User: The target is a MarR family transcriptional regulator from Vibrio: MKQSRLRDNHKPIYAILWLLERSGGPDKPVPSSTLANLIERSVMTYELNRKNYNRTCRTLVEHGMLARIRDSHNGRVFFNLTDKSREIAEQCFLDVFNMPLEAFLRGE
The starting design is a 90-residue minibinder: MLTEEEIFEEVDKLTEKFYEAREGSGIDIEEAIEEASETFMENGLEPVSEKFEEGDPEKAKQILRKALTRLLVRLYWYFVEEEEEEEEEQ
Where do they meet?

Expert: The binder's helix 3 lies across a hydrophobic target surface including L19, L20, F97 and F104, while its helix 2 meets the target's S33, T34, L38 and R41. All structures and outcomes here are computed predictions, untested by experiment.

User: What does T to I at binder position 69 do?

Expert: It is expected to hurt badly. In the parent, the best design so far, T69 on helix 3 rests against the target's S42, F97 and F104. With isoleucine, the binder cannot be placed reliably. This partly polar spot may suit threonine's smaller size or its hydroxyl.

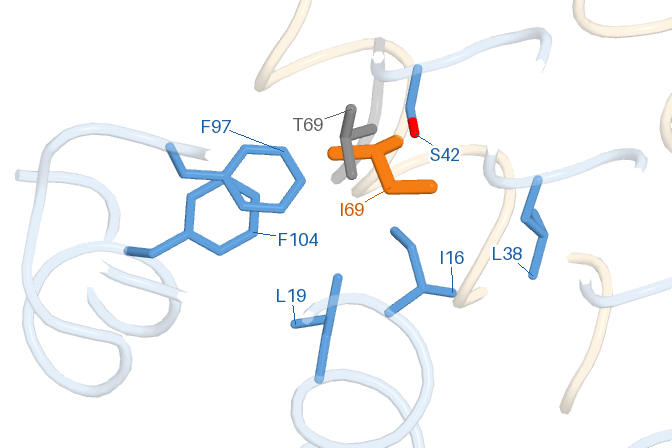
T to I at position 69 near target S42, F97 and F104, with the old side chain gray, the new orange and target residues blue. The close-ups each come from a single predicted structure, whose polar contacts are dashed; a bond that most other predictions lack is treated as absent in the text.

User: How about I to Q at position 29 with R to N at position 70?

Expert: A much weaker binder is expected. I29 on helix 2 only grazes target T34, whereas R70 on helix 3 hydrogen-bonds to the backbone of target F104 and L105. No dependable complex emerges. Asparagine may be too short for those bonds, but either change could be responsible.

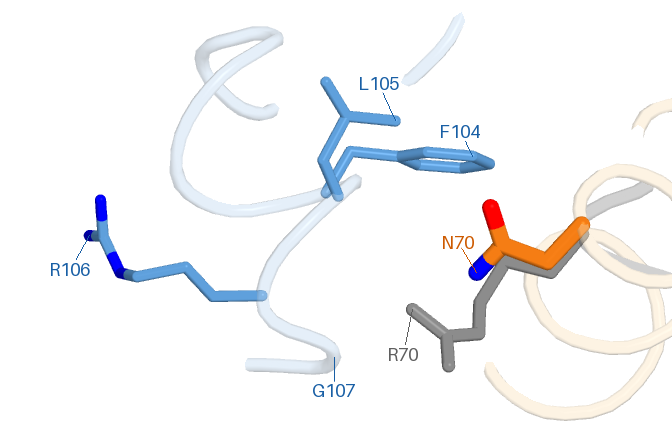
R to N at position 70, beside target F104 and L105.

User: And I to R at position 33 with K to E at position 66?

Expert: The pair is expected to hurt greatly, leaving the binder's placement uncertain. In the parent, I33 on helix 2 touches target L38, and K66 on helix 3 lies against target F97, M99 and F104, hydrogen-bonding to F97's backbone. Putting a charge against leucine or losing that donor could each be costly.

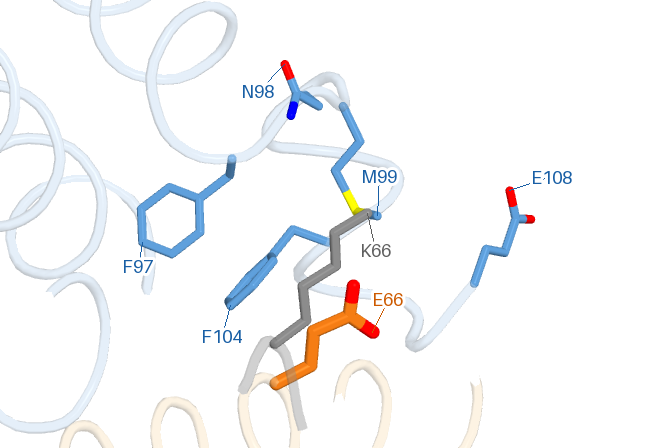
K to E at position 66, near target F97, M99 and F104.

User: What about K to R at position 66?

Expert: This variant is expected to be a stronger binder and becomes the parent. R66 still lies against target M99 and F104, though the F97 contacts are absent here. Arginine's broad, flat end may cover that surface better, but the contacts alone don't explain the gain.

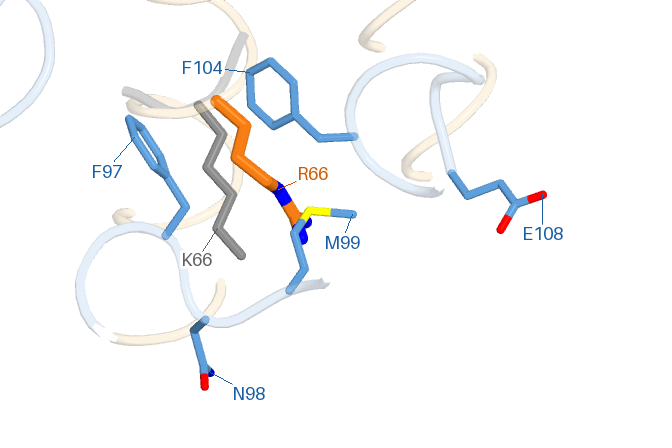
K to R at position 66, with target F97, M99 and F104.

User: What follows from E to F at position 4?

Expert: It is expected to hurt. E4 on helix 1 brushes target E108, and phenylalanine settles against G107 and E108. Meanwhile, binder W77 trades target G24 and K28 for G25 and P26, and binder Y76 loses target V30. The new contact may come at the price of a poorer fit elsewhere.

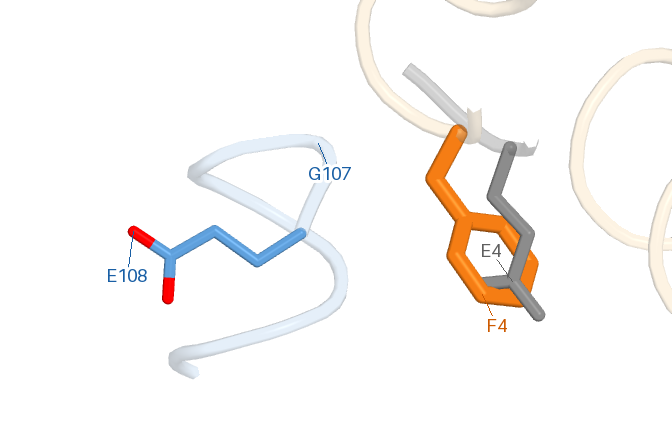
E to F at position 4, beside target G107 and E108.

User: And R to I at position 65?

Expert: That is expected to be a much weaker binder. R65 on helix 3 touches target S42 and F97, and the variant has no trustworthy bound arrangement. A branched, wholly nonpolar side chain may fit poorly where a flexible, polar one sat.

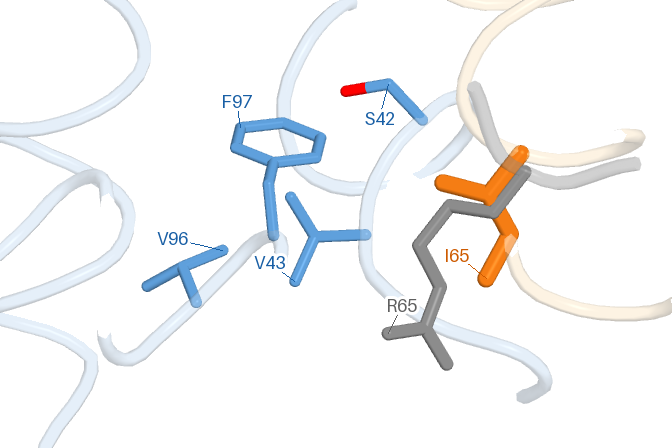
R to I at position 65, near target S42 and F97.

User: Suppose we combine R to Y at position 66 with R to Q at position 70?

Expert: Together they are expected to hurt severely. Both arginines lie against target F104, with R70 also bonding to the backbone there, and without them no convincing complex is predicted. The two effects cannot be separated.

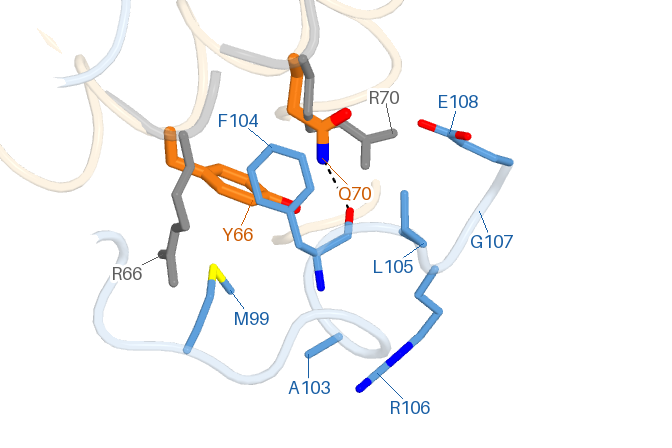
R to Y at position 66 and R to Q at position 70, around target M99, F104 and L105.

User: What does R to H at position 70 do alone?

Expert: A weaker binder is expected. Histidine touches target F104 and L105 and keeps the backbone hydrogen bond to F104, but loses the one to L105. Binder W77 also shifts. The shorter ring seems only a partial substitute for arginine's reach and multiple donors.

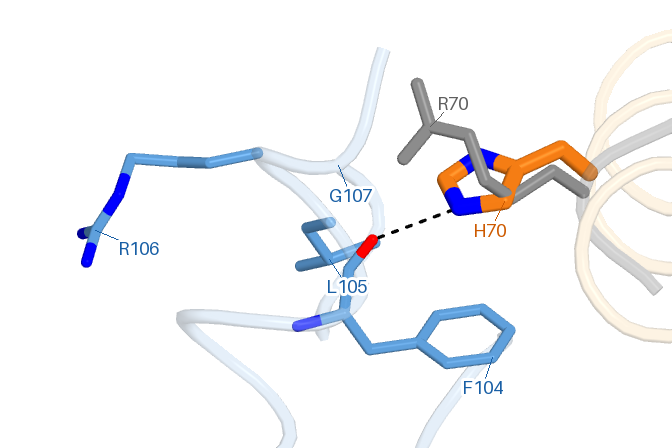
R to H at position 70, next to target F104 and L105.

User: How does K to E at position 13 fare?

Expert: It is expected to help, so E13 joins R66 in the parent. Neither residue at this helix 1 position makes lasting contact with the target. Elsewhere, binder F8 gains packing against target F104, and binder E34 against target R41. The charge reversal may act indirectly, perhaps on how the helices settle.

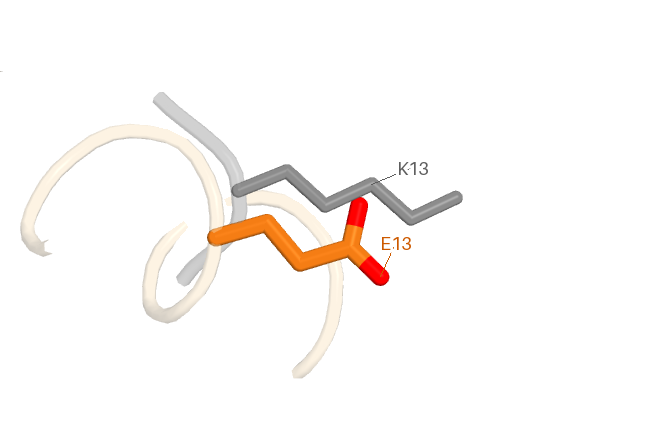
K to E at position 13, with no target residue close enough to draw.

User: And R to L at position 70?

Expert: The variant is expected to be a far weaker binder. Leucine touches target F104 and L105, but its side chain cannot hydrogen-bond to the backbone. Binder R66 picks up a bond to F104, while binder F8 loses that residue. Hydrophobic contact alone appears insufficient at position 70.

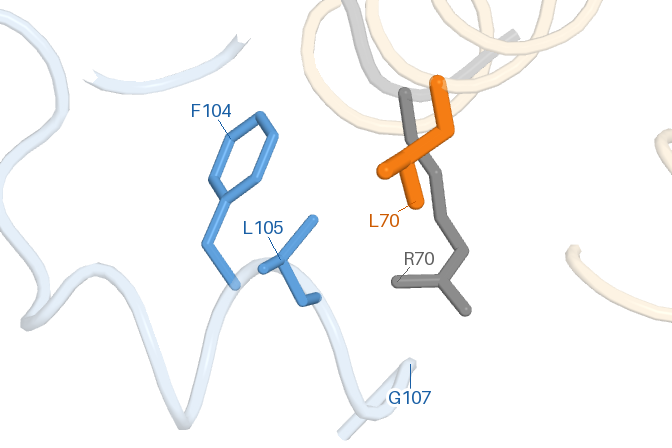
R to L at position 70, beside target F104 and L105.

User: What about R to G at position 70?

Expert: This is also expected to hurt greatly. Glycine loses arginine's bond and packing with target F104, and binder R66 loses backbone bonds to target F97 and N98 that it makes in this parent. Glycine may also loosen the helix.

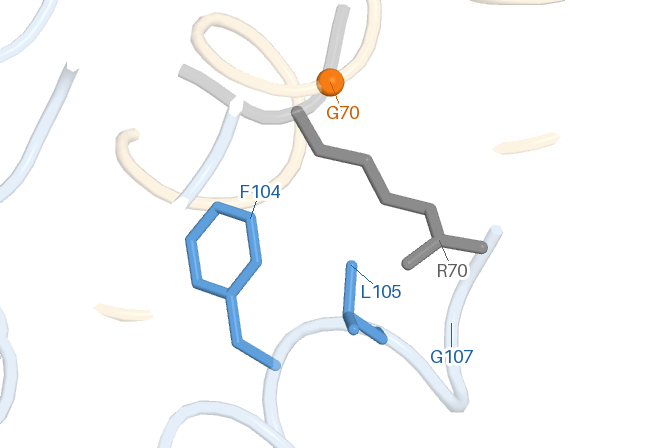
R to G at position 70, near target F104, L105 and G107.

User: What happens with F to W at position 8?

Expert: It is expected to be a weaker binder. F8 on helix 1 rests on target F104 and G107, whereas tryptophan holds no consistent contact. The larger ring may not fit there, and new contacts from binder E30 and L72 apparently don't compensate.

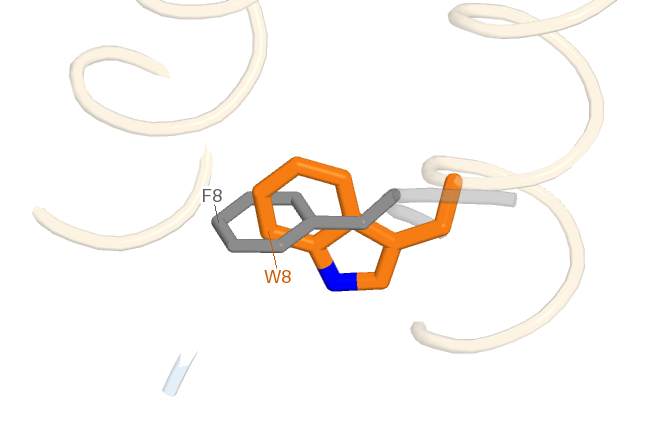
F to W at position 8, with the old binder laid onto the new pose and no target residue near enough to draw.

User: How about E to D at position 30 with R to Q at position 65?

Expert: A stronger binder is expected, and both changes enter the parent. On helix 2, the shorter D30 keeps hydrogen bonds to target S33 and T34, though not to T34's backbone. Q65 gives up arginine's backbone bonds to target V43 and V96, stays against F97 and gains M44. Shorter polar side chains may sit more comfortably, but neither change can be credited alone.

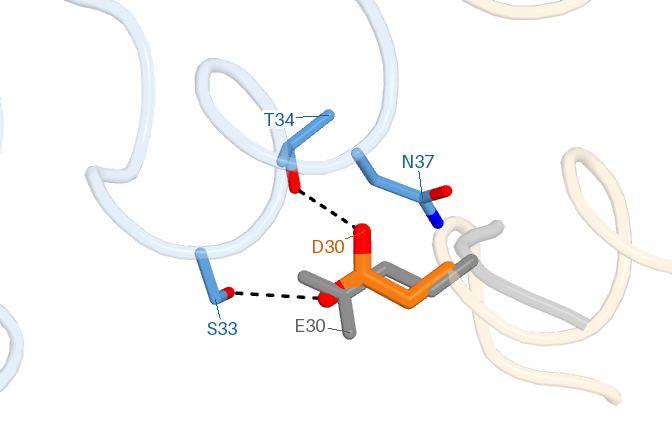
E to D at position 30, with target S33, T34 and N37.

User: And T to A at position 69 with Y to K at position 76?

Expert: They are expected to hurt badly, and the binder finds no reliable placement. Alanine trims the side chain facing target S42, F97 and F104, while lysine replaces a helix 3 ring lying on target L20 and T34. Either loss of packing could explain it.

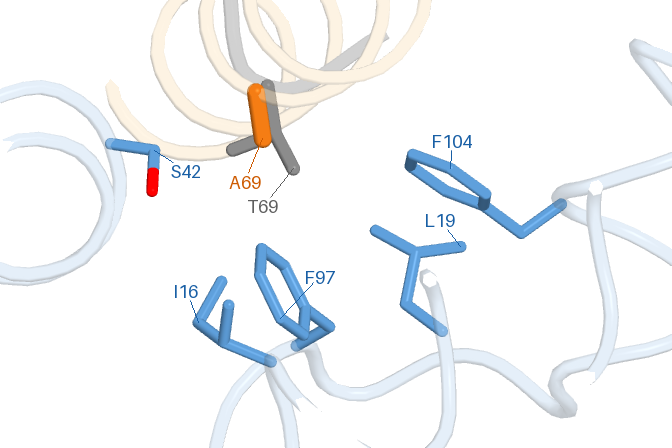
T to A at position 69, among target S42, F97 and F104.

User: What does E to A at position 89 do?

Expert: It is expected to make little difference, so the parent stays. At this far end of helix 3, neither side chain engages the target consistently.

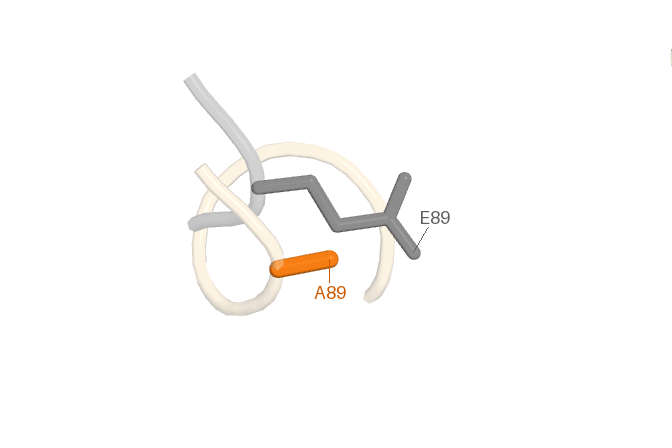
E to A at position 89, with no target residue within drawing range.

User: Suppose D to T at position 30 comes with R to F at position 70?

Expert: That variant is expected to be a much weaker binder. T30 retains hydrogen bonds to target S33 and T34, but F70 only skims target F104 and L105, without arginine's backbone bonds. This fits the other results at position 70, although threonine may contribute.

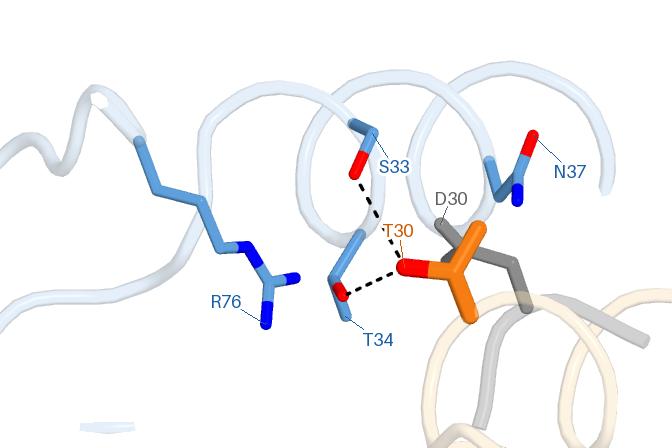
D to T at position 30, near target S33, T34 and N37.

User: And E to L at position 34 with T to I at position 39?

Expert: Binding is expected to stay about the same, and the parent is kept. Both positions are on helix 2. Leucine loses E34's salt bridge and scarcely reaches target R41, while position 39 has no lasting target contact either way. The bridge may be dispensable, unless the other change offsets its loss.

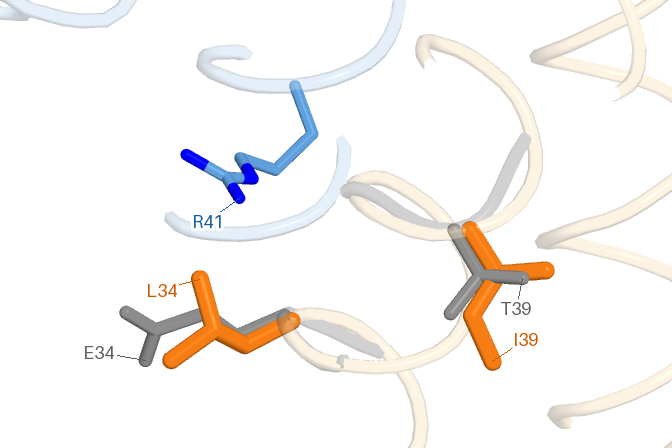
E to L at position 34 and T to I at position 39, with target R41.

User: Which design comes out best?

Expert: It carries E13, D30, Q65 and R66, has a confidently predicted interface and is expected to be a much stronger binder than the start: MLTEEEIFEEVDELTEKFYEAREGSGIDIDEAIEEASETFMENGLEPVSEKFEEGDPEKAKQILQRALTRLLVRLYWYFVEEEEEEEEEQ

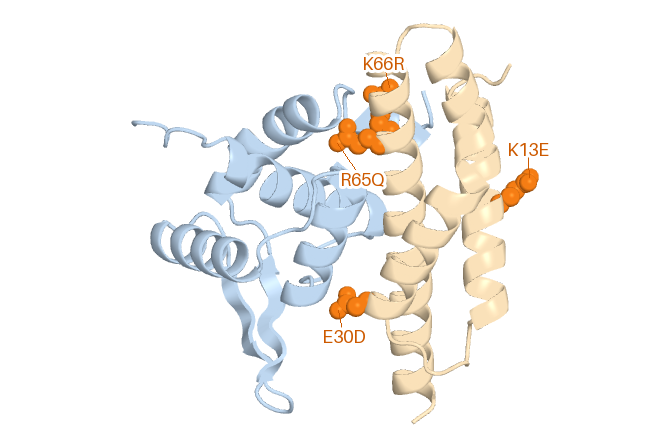
The whole final complex, with the target pale blue, the binder pale orange and side chains that differ from the start as orange spheres.

User: What does this target want from a binder?

Expert: The predictions favor a helix that covers the hydrophobic patch around target F97 and F104 while donating hydrogen bonds to nearby backbone. Binder R70 is the clearest case, since every replacement tried is expected to hurt. Beside it, they favor arginine at 66, a small polar threonine at 69 and a flexible polar residue at 65, with phenylalanine at 8 and, away from the interface, glutamate at 13.

On helix 2, binder D30 offers a short hydrogen-bonding group to target S33 and T34. Binder V73, Y76 and W77 cover target L20, suggesting a need for nonpolar or aromatic side chains, though none is changed alone. The predictions argue against isoleucine at 65 or 69, tryptophan at 8, phenylalanine at 4, and trading R70's hydrogen bonds for hydrophobic contact.